The target is the flavin reductase ActVB, from Actinomycetes.

Target sequence: MTVRPHPLPQVGRSAPSPDLGLAAAFRDAMACLAAPVTIVTTVDVHDTPWGFTASAVCSLSLDPPLLLVSIARSSSCFETFRTAPRFVVNVLGAEHRELAARFAQHGADRFAAAEFRRADGTRLPYLPDATAVVHCATDDRLDGGDHLMLVGRVLTASARAGQPLVWHQRAFGTLG

Starting binder: GDAGIIVQAQQAAKILSQLGIDNLPKTTERKQDVIERFLENMIAMASEYPDSPRAREWREYFEAELERVRAFRAS

Computed backbone of the complex, before any changes:
């Protein structure tokens, strides 16, 4: 028996054409998609905070509550997160635009200002006023080629009303 | 509105690609277990938006992928 890939969703029913300009048009169209800005944080054995802007964060399971976070192997945070037993997912709000910009800059001191608090006991950095804060124990680590997939078991989660910060057309904005 | 589920679906498709859903023979059983769980979760989440044509289309996509993964694993 041969397993065949299923076609992509049928909105518009368009297959890519062999138009040489299609790839550029598609790249520009994909830049129009909004994605919430998320910073993933942890602390190392020396009580040093670490954090990176996540390229992908998604729910894996509601029961048990699990999520996935992708970290590039080229990230300066990689070795710290590869061994970290816990981490926090911080979904930024519109009020965090300057923080997001600092995390995007090379060489910036990401933790220089007092935006992050430290969790009692674990010392994990977190944003108390984030749109969502999800504390995780690292449950598994899966090879994803040039990325590592961190599976987080959700220990606590909170969310607040507000406009999430989104990345759109290479600029920060809001969804609504 | 459905904006949150559409963003989650797009993120899930990216993660599934990184886990190797398009090249199942080169994946481990552990990755395949995670891929199946992920697809099941996305189907359940998309099903909470019955009045959204976009969410319905993503649900159908994840359902087709889950069928394909299960058929591969059974062969």
């Amino acid at each position: 028996m041969t397993v065949r890939p299923h076609p992509l969703p049928q909105v518009g029913r368009s297959a890519p054409s062999p138009d040489l300009g299609l790839a550029a048009a598609f790249r520009d169209a994909m830049a129009c998609l909004a994605a919430p800005v998320t910073i993933v944080t942890t602390v190392d054995v020396h009580d040093t905070p670490w954090g990176f802007t996540a390229s992908a964060v998604c729910s894996l399971s509601l029961d048990p509550p699990l999520l996935l976070v992708s970290i590039a192997r080229s990230s300066s945070c990689f070795e710290t997160f590869r061994t970290a037993p816990r981490f926090v997912v911080n979904v930024l709000g519109a009020e965090h635009r300057e923080l997001a910009a600092r995390f995007a800059q090379h060489g910036a001191d990401r933790f220089a200002a007092a935006e992050f608090r430290r969790a009692d006991g674990t010392r994990l950095p977190y944003l108390p006023d984030a749109t969502a804060v999800v504390h995780c124990a690292t449950d598994d680590r899966l090879d994803g080629g040039d990325h590592l997939m961190l599976v987080g078991r959700v220990l606590t989660a909170s969310a607040r009303a507000g406009q999430p910060l989104v990345w759109h057309q290479r600029a920060f904005g809001t969804l609504g | 509105g459905d904006a949150g589920i559409i963003v989650q679906a797009q993120q899930a498709a990216k993660i599934l690609s990184q886990l190797g859903i398009d090249n199942l023979p080169k994946t481990t059983e552990r990755k395949q277990d995670v891929i199946e769980r992920f697809l099941e979760n996305m189907i359940a989440m998309a099903s909470e938006y019955p009045d959204s044509p976009r969410a319905r289309e993503w649900r159908e996509y994840f359902e087709a992928e889950l069928e394909r993964v299960r058929a591969f694993r059974a062969s």

All the structures and binding outcomes that follow are computer predictions, not measurements.

The first step is M45K, in the binder's second helix, where Met45 only grazes the target's Ser59. The mutation is predicted to be damaging. Lysine makes the same marginal contact, and the binder's Arg30 loses a hydrogen bond to the backbone of the target's Arg141. The new charge finds no partner, though the contacts don't clearly explain the loss. The starting design stays as the baseline, the best design so far, on which each step is built.

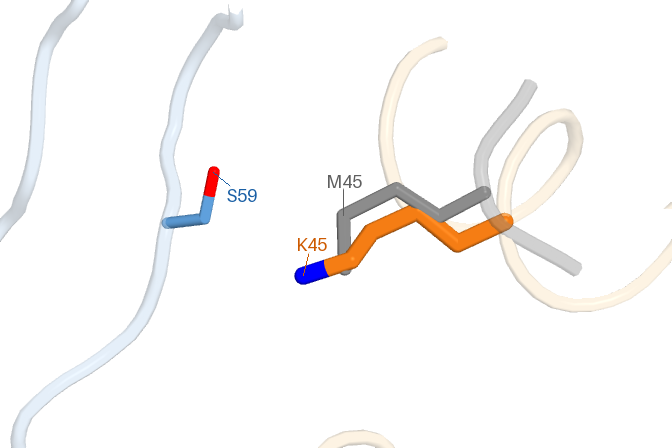
M45K beside the target's Ser59, with the old side chain in gray, the new one in orange and target residues in blue. Only one of the repeated predictions is pictured each time, with dashes for its possible hydrogen bonds; the description keeps to bonds found in a majority of the models.

Next comes K14A/R37I. Lys14, in the first helix, brushes the target's Ser55 and Ala56, while Arg37, in the second, rests on Leu60 and Ser61. The pair is predicted to be tolerated, with no real change, and is not kept. Ala14 has no steady contact, Ile37 still reaches Leu60, and the binder shifts, loosening Arg30 from the target's Arg141 and Leu142. Neither original positive charge seems essential here.

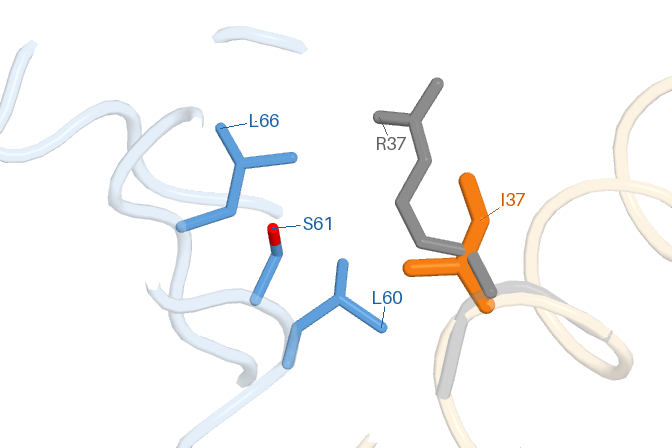
R37I with the target's Leu60, Ser61 and Leu66.

Q11M/N41Y replaces two amides. The binder's Gln11 lies against the target's Ala56, and Asn41 touches Leu60 while hydrogen bonding to Ser59 and its backbone. Together the mutations are predicted to be damaging, so the baseline stands. In the shifted pose, Met11 meets Val57, and Tyr41 covers Ser59 through Ser61 but keeps only one of the bonds to Ser59. Trading a backbone bond for bulk may be a poor exchange, although either mutation could be responsible.

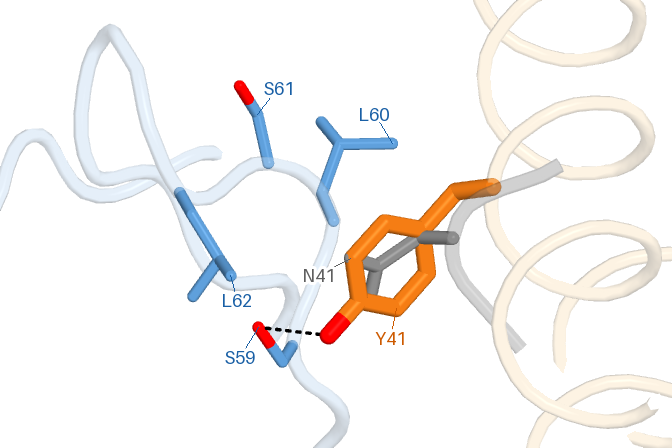
N41Y with the target's Ser59, Leu60, Ser61 and Leu62.

In F38H/R68M, the binder's Phe38 starts out nestled against the target's Cys58, Ser59, Leu60 and Leu68, whereas its Arg68, in the third helix, has no steady contact. The prediction is that this step is severely damaging, and it is dropped. No reliable binding pose emerges. A polar histidine on a largely hydrophobic patch is the likelier culprit, but the mutations are not tested apart.

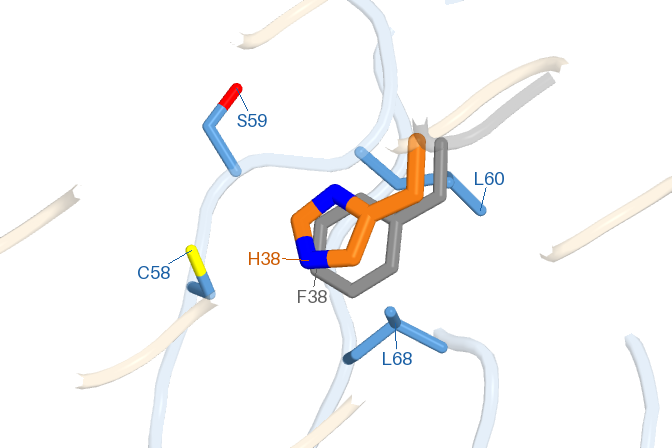
F38H with the target's Cys58, Ser59, Leu60 and Leu68.

Q18L/E57V follows. The binder's Gln18 hydrogen bonds to the target's Ser70 and leans on His147 and Met149, and Glu57, in the third helix, touches the target's Val11. These mutations are predicted to be tolerated, leaving the baseline in place. The binder moves, Leu18 retains His147 and Met149 without the hydrogen bond, and Val57 has no steady partner. Hydrophobic contact at position 18 may make up for the missing bond.

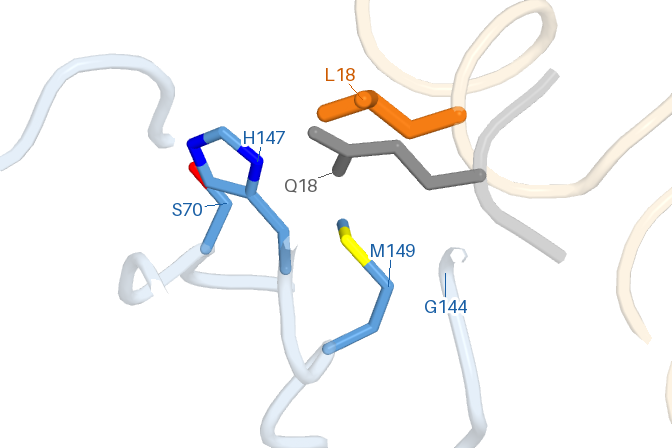
Q18L with the target's Ser70, Gly144, His147 and Met149.

G4A/N41H pairs a change at Gly4, which has no steady contact in the first helix, with another replacement for Asn41, the binder's link to the target's Ser59 and Leu60. This combination is predicted to be advantageous and becomes the baseline. As the pose adjusts, Ala4 just reaches the target's Ala31. His41 lies along Ser59 through Leu62, hydrogen bonding to Ser59 and the backbone of Leu60. Histidine offers both a flat ring and polar nitrogens, which plausibly suits a strand with exposed bonding groups. Alanine also favors a helix more than glycine does, so both may contribute.

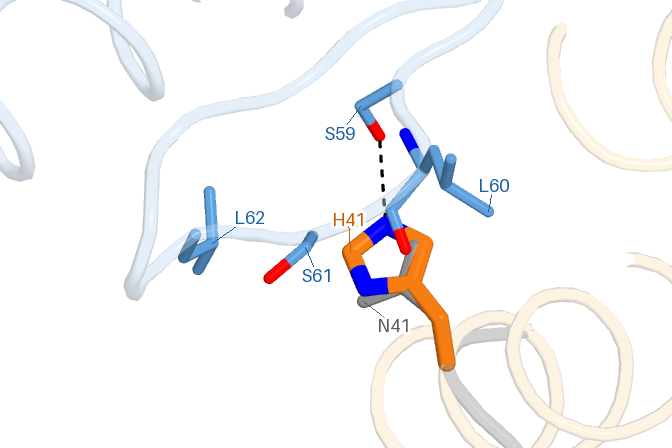
N41H with the target's Ser59 through Leu62, the old binder overlaid on the new pose.

H41A then changes position 41 alone, where the histidine has its two hydrogen bonds and spans the target's Ser59 through Leu62. It is predicted to be severely damaging, and His41 stays. The binder shifts, and alanine touches only Leu60, with neither bond surviving. This single mutation shows that the histidine side chain matters in the modelled interface, probably through both its reach and its polarity.

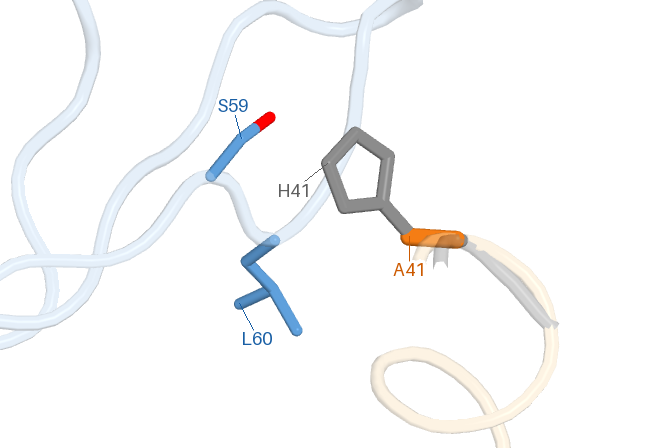
H41A with the target's Ser59 and Leu60, the old binder overlaid on the new pose.

L19P/F38Y alters both contacting helices. The binder's Leu19 sits on the target's Leu142 and Met149, and Phe38 on Cys58, Leu60 and Leu68. The pair is predicted to be heavily damaging and is discarded. The model cannot place this variant with confidence. Proline could disrupt the end of the first helix, and tyrosine could push a hydroxyl into a greasy site, so either might be enough.

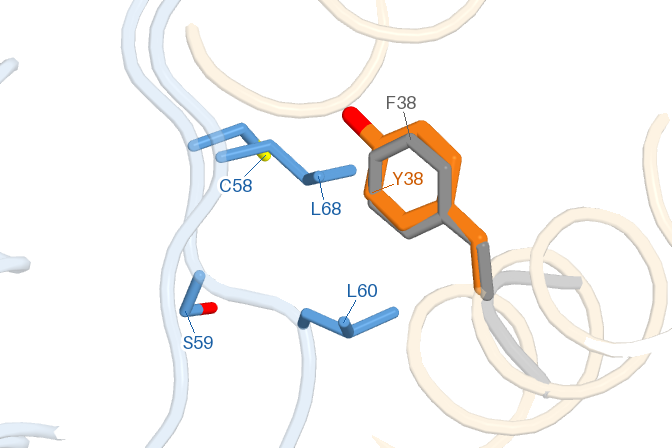
F38Y with the target's Cys58, Ser59, Leu60 and Leu68, the variant overlaid on the earlier design's pose.

Q8Y/Q18F puts two aromatic rings on the first helix. Gln8 hydrogen bonds to the target's Ser59, and Gln18 bonds to Ser70 while touching His147 and Met149. The result is predicted to be damaging, so both glutamines remain. Tyr8 bonds to Ser59 and its backbone and contacts the target's Leu8 and Cys58, while Phe18 touches its predecessor's partners without the hydrogen bond. The binder also moves, separating its Leu19 from the target's Leu142. Since the step with Leu18 lost the Ser70 bond at no net predicted cost, the bulk of the rings may be the trouble.

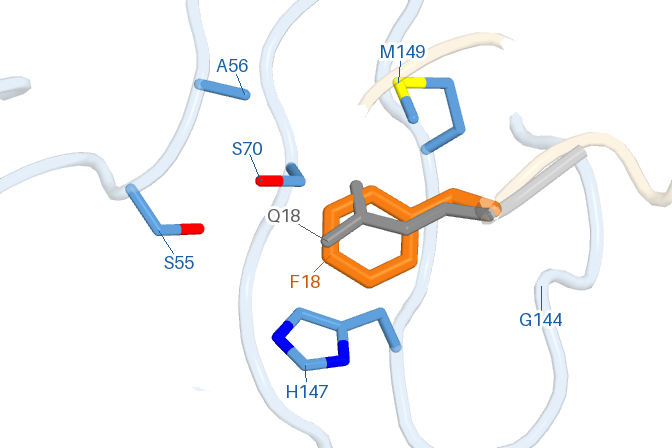
Q18F with the target's Ser55, Ala56, Ser70, Gly144, His147 and Met149, the old binder overlaid on the new pose.

V7S/V34Y swaps out two valines. Val7, in the first helix, rests on the target's loop at Ala34 and Ala35, and Val34, in the second, touches only Leu142. This step is predicted to be advantageous, and both mutations join the baseline. In the adjusted pose, Ser7 keeps contact with Ala34 and hydrogen bonds to the backbone of Leu33 and Ala35. Tyr34 stretches across the target's Leu60, Asp140, Leu142 and Val151 and bonds to Asp140, while the binder's Arg30 comes off Leu142. A small hydroxyl seems suited to the loop's backbone, and tyrosine to a hydrophobic surface with an acid at its edge. Their separate shares of the gain are unknown.

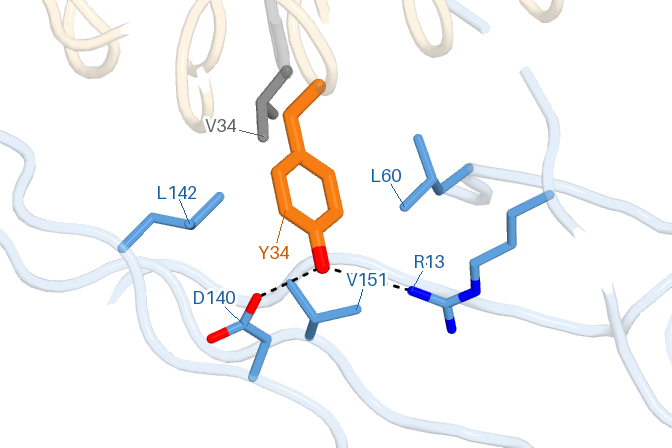
V34Y with the target's Arg13, Leu60, Asp140, Leu142 and Val151.

A4M lengthens the binder's Ala4, which by now sits against the target's Ala31 and Ala34. The mutation is predicted to be tolerated, bringing no gain, and is not adopted. The pose shifts and methionine finds no steady contact, suggesting that this edge of the interface contributes little.

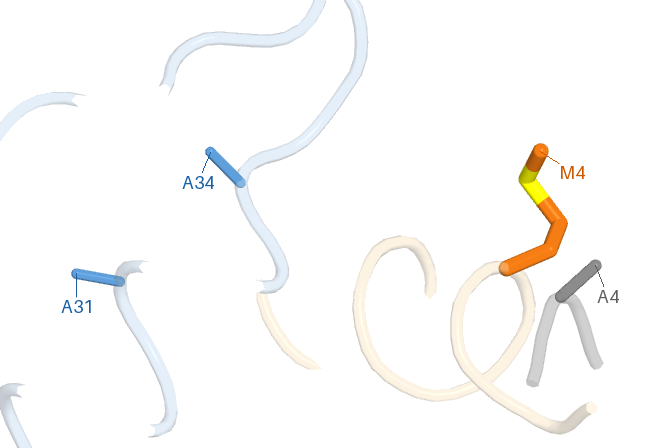
A4M with the target's Ala31 and Ala34.

In S7T/R37Y, the binder's Ser7 begins with its bonds to the backbone of the target's Leu33 and Ala35, and Arg37 only skims Leu60, Ser61, Pro64 and Leu66. The two together are predicted to be severely damaging and are left behind. Thr7 bonds to the backbone of Ala34 instead, and Tyr37 lies on Leu60. The binder shifts, costing Gln8 its contact with the target's Cys58 and its bond to the Ser59 backbone, and pulling Gln18 off His147. Threonine's extra methyl or the new ring may be nudging the first helix out of position.

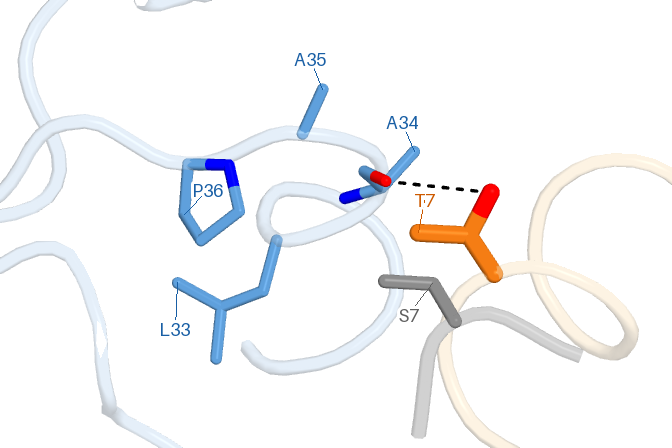
S7T with the target's Leu33, Ala34, Ala35 and Pro36.

F38L is a single mutation at the binder's Phe38, still seated on the target's Cys58, Leu60 and Leu68. It is predicted to be advantageous and is carried into the baseline. Leucine touches the same residues, but the binder resettles. Its Lys14 gains contact with the target's Ala56, Ile15 with Cys58 and Arg37 with Leu60, while Lys31 loses a bond to the Asp143 backbone. A smaller side chain that is still hydrophobic probably lets both helices fit more snugly.

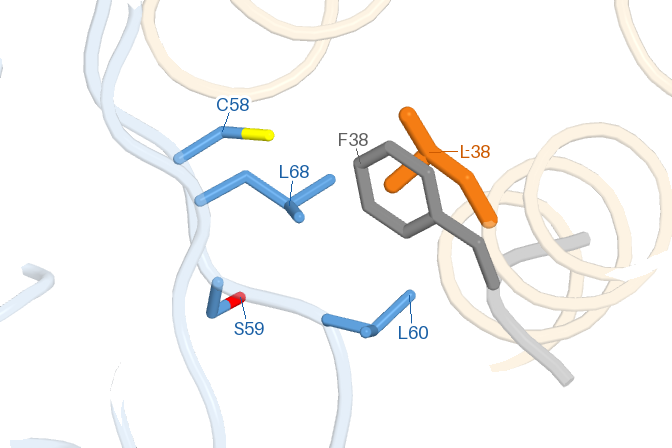
F38L with the target's Cys58, Ser59, Leu60 and Leu68.

L38Y/H41E changes neighbors on the second helix. Leu38 occupies the patch formed by the target's Cys58, Leu60 and Leu68, and His41 lies along Ser59 through Ser61, bonding to Ser59 and the Leu60 backbone. This step is predicted to be strongly damaging, and the baseline holds. No dependable pose is found. Tyrosine again brings bulk and polarity to position 38, while glutamate lacks histidine's ring and cannot normally donate a hydrogen bond. Both are plausible causes.

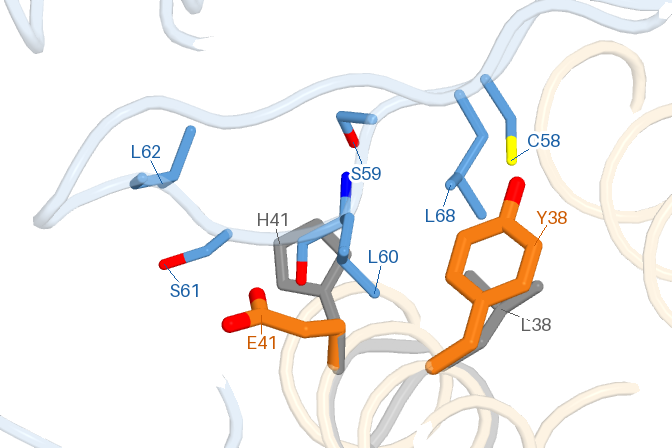
L38Y/H41E with the target's Cys58 through Leu62 and Leu68, the variant overlaid on the earlier design's pose.

L19V shortens the binder's Leu19, which contacts the target's Leu142 and Met149. It is predicted to be tolerated, with essentially no change, so leucine is retained. Valine reaches only Met149. As the pose shifts, the binder's Lys31 regains the target's Asp143, while His41 loses its bond to the Leu60 backbone. These gains and losses may roughly cancel.

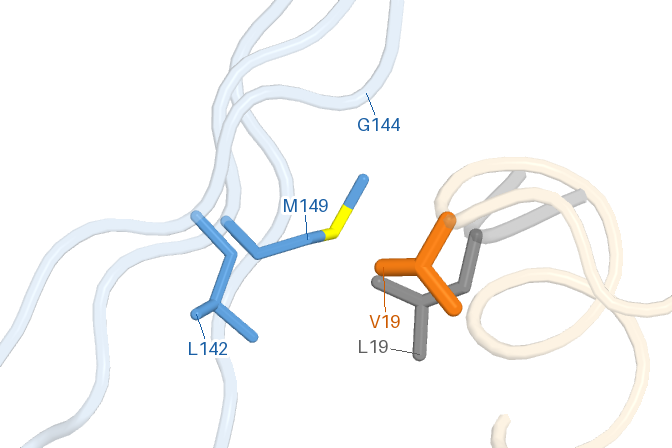
L19V with the target's Leu142, Gly144 and Met149.

The best design overall carries G4A/V7S/V34Y/F38L/N41H. It has a confidently modelled interface and is predicted to bind far better than the starting design.

Final binder: GDAAIISQAQQAAKILSQLGIDNLPKTTERKQDYIERLLEHMIAMASEYPDSPRAREWREYFEAELERVRAFRAS

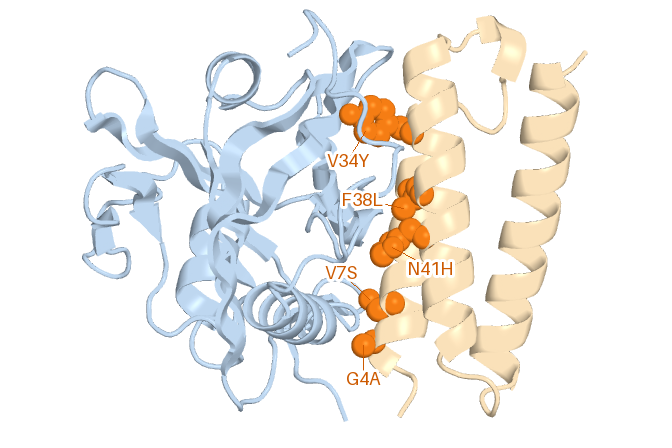
The whole final complex, with the target in pale blue, the binder in pale orange and side chains that differ from the start as orange spheres.

For this target, the predictions favor two helices that cover the hydrophobic surface around its Cys58, Leu60, Leu68, Leu142 and Met149. The binder does this with Ile15, leucine or valine at 19, and leucine in preference to phenylalanine at 38. Tyrosine at 34 extends the coverage while bonding to the target's Asp140, which also forms a salt bridge with the binder's Arg30. Around that core, the predictions favor polar side chains that reach the target's backbone: histidine at 41 and glutamine at 8 along Ser59 and Leu60, and serine at 7 against the Leu33 to Ala35 loop.

The clearest things to avoid are alanine at binder position 41 and lysine at 45. Polar rings at 38, proline at 19, tyrosine or glutamate at 41, aromatics at 8 and 18, and Thr7 with Tyr37 also look unfavorable, though each appears only in paired mutations.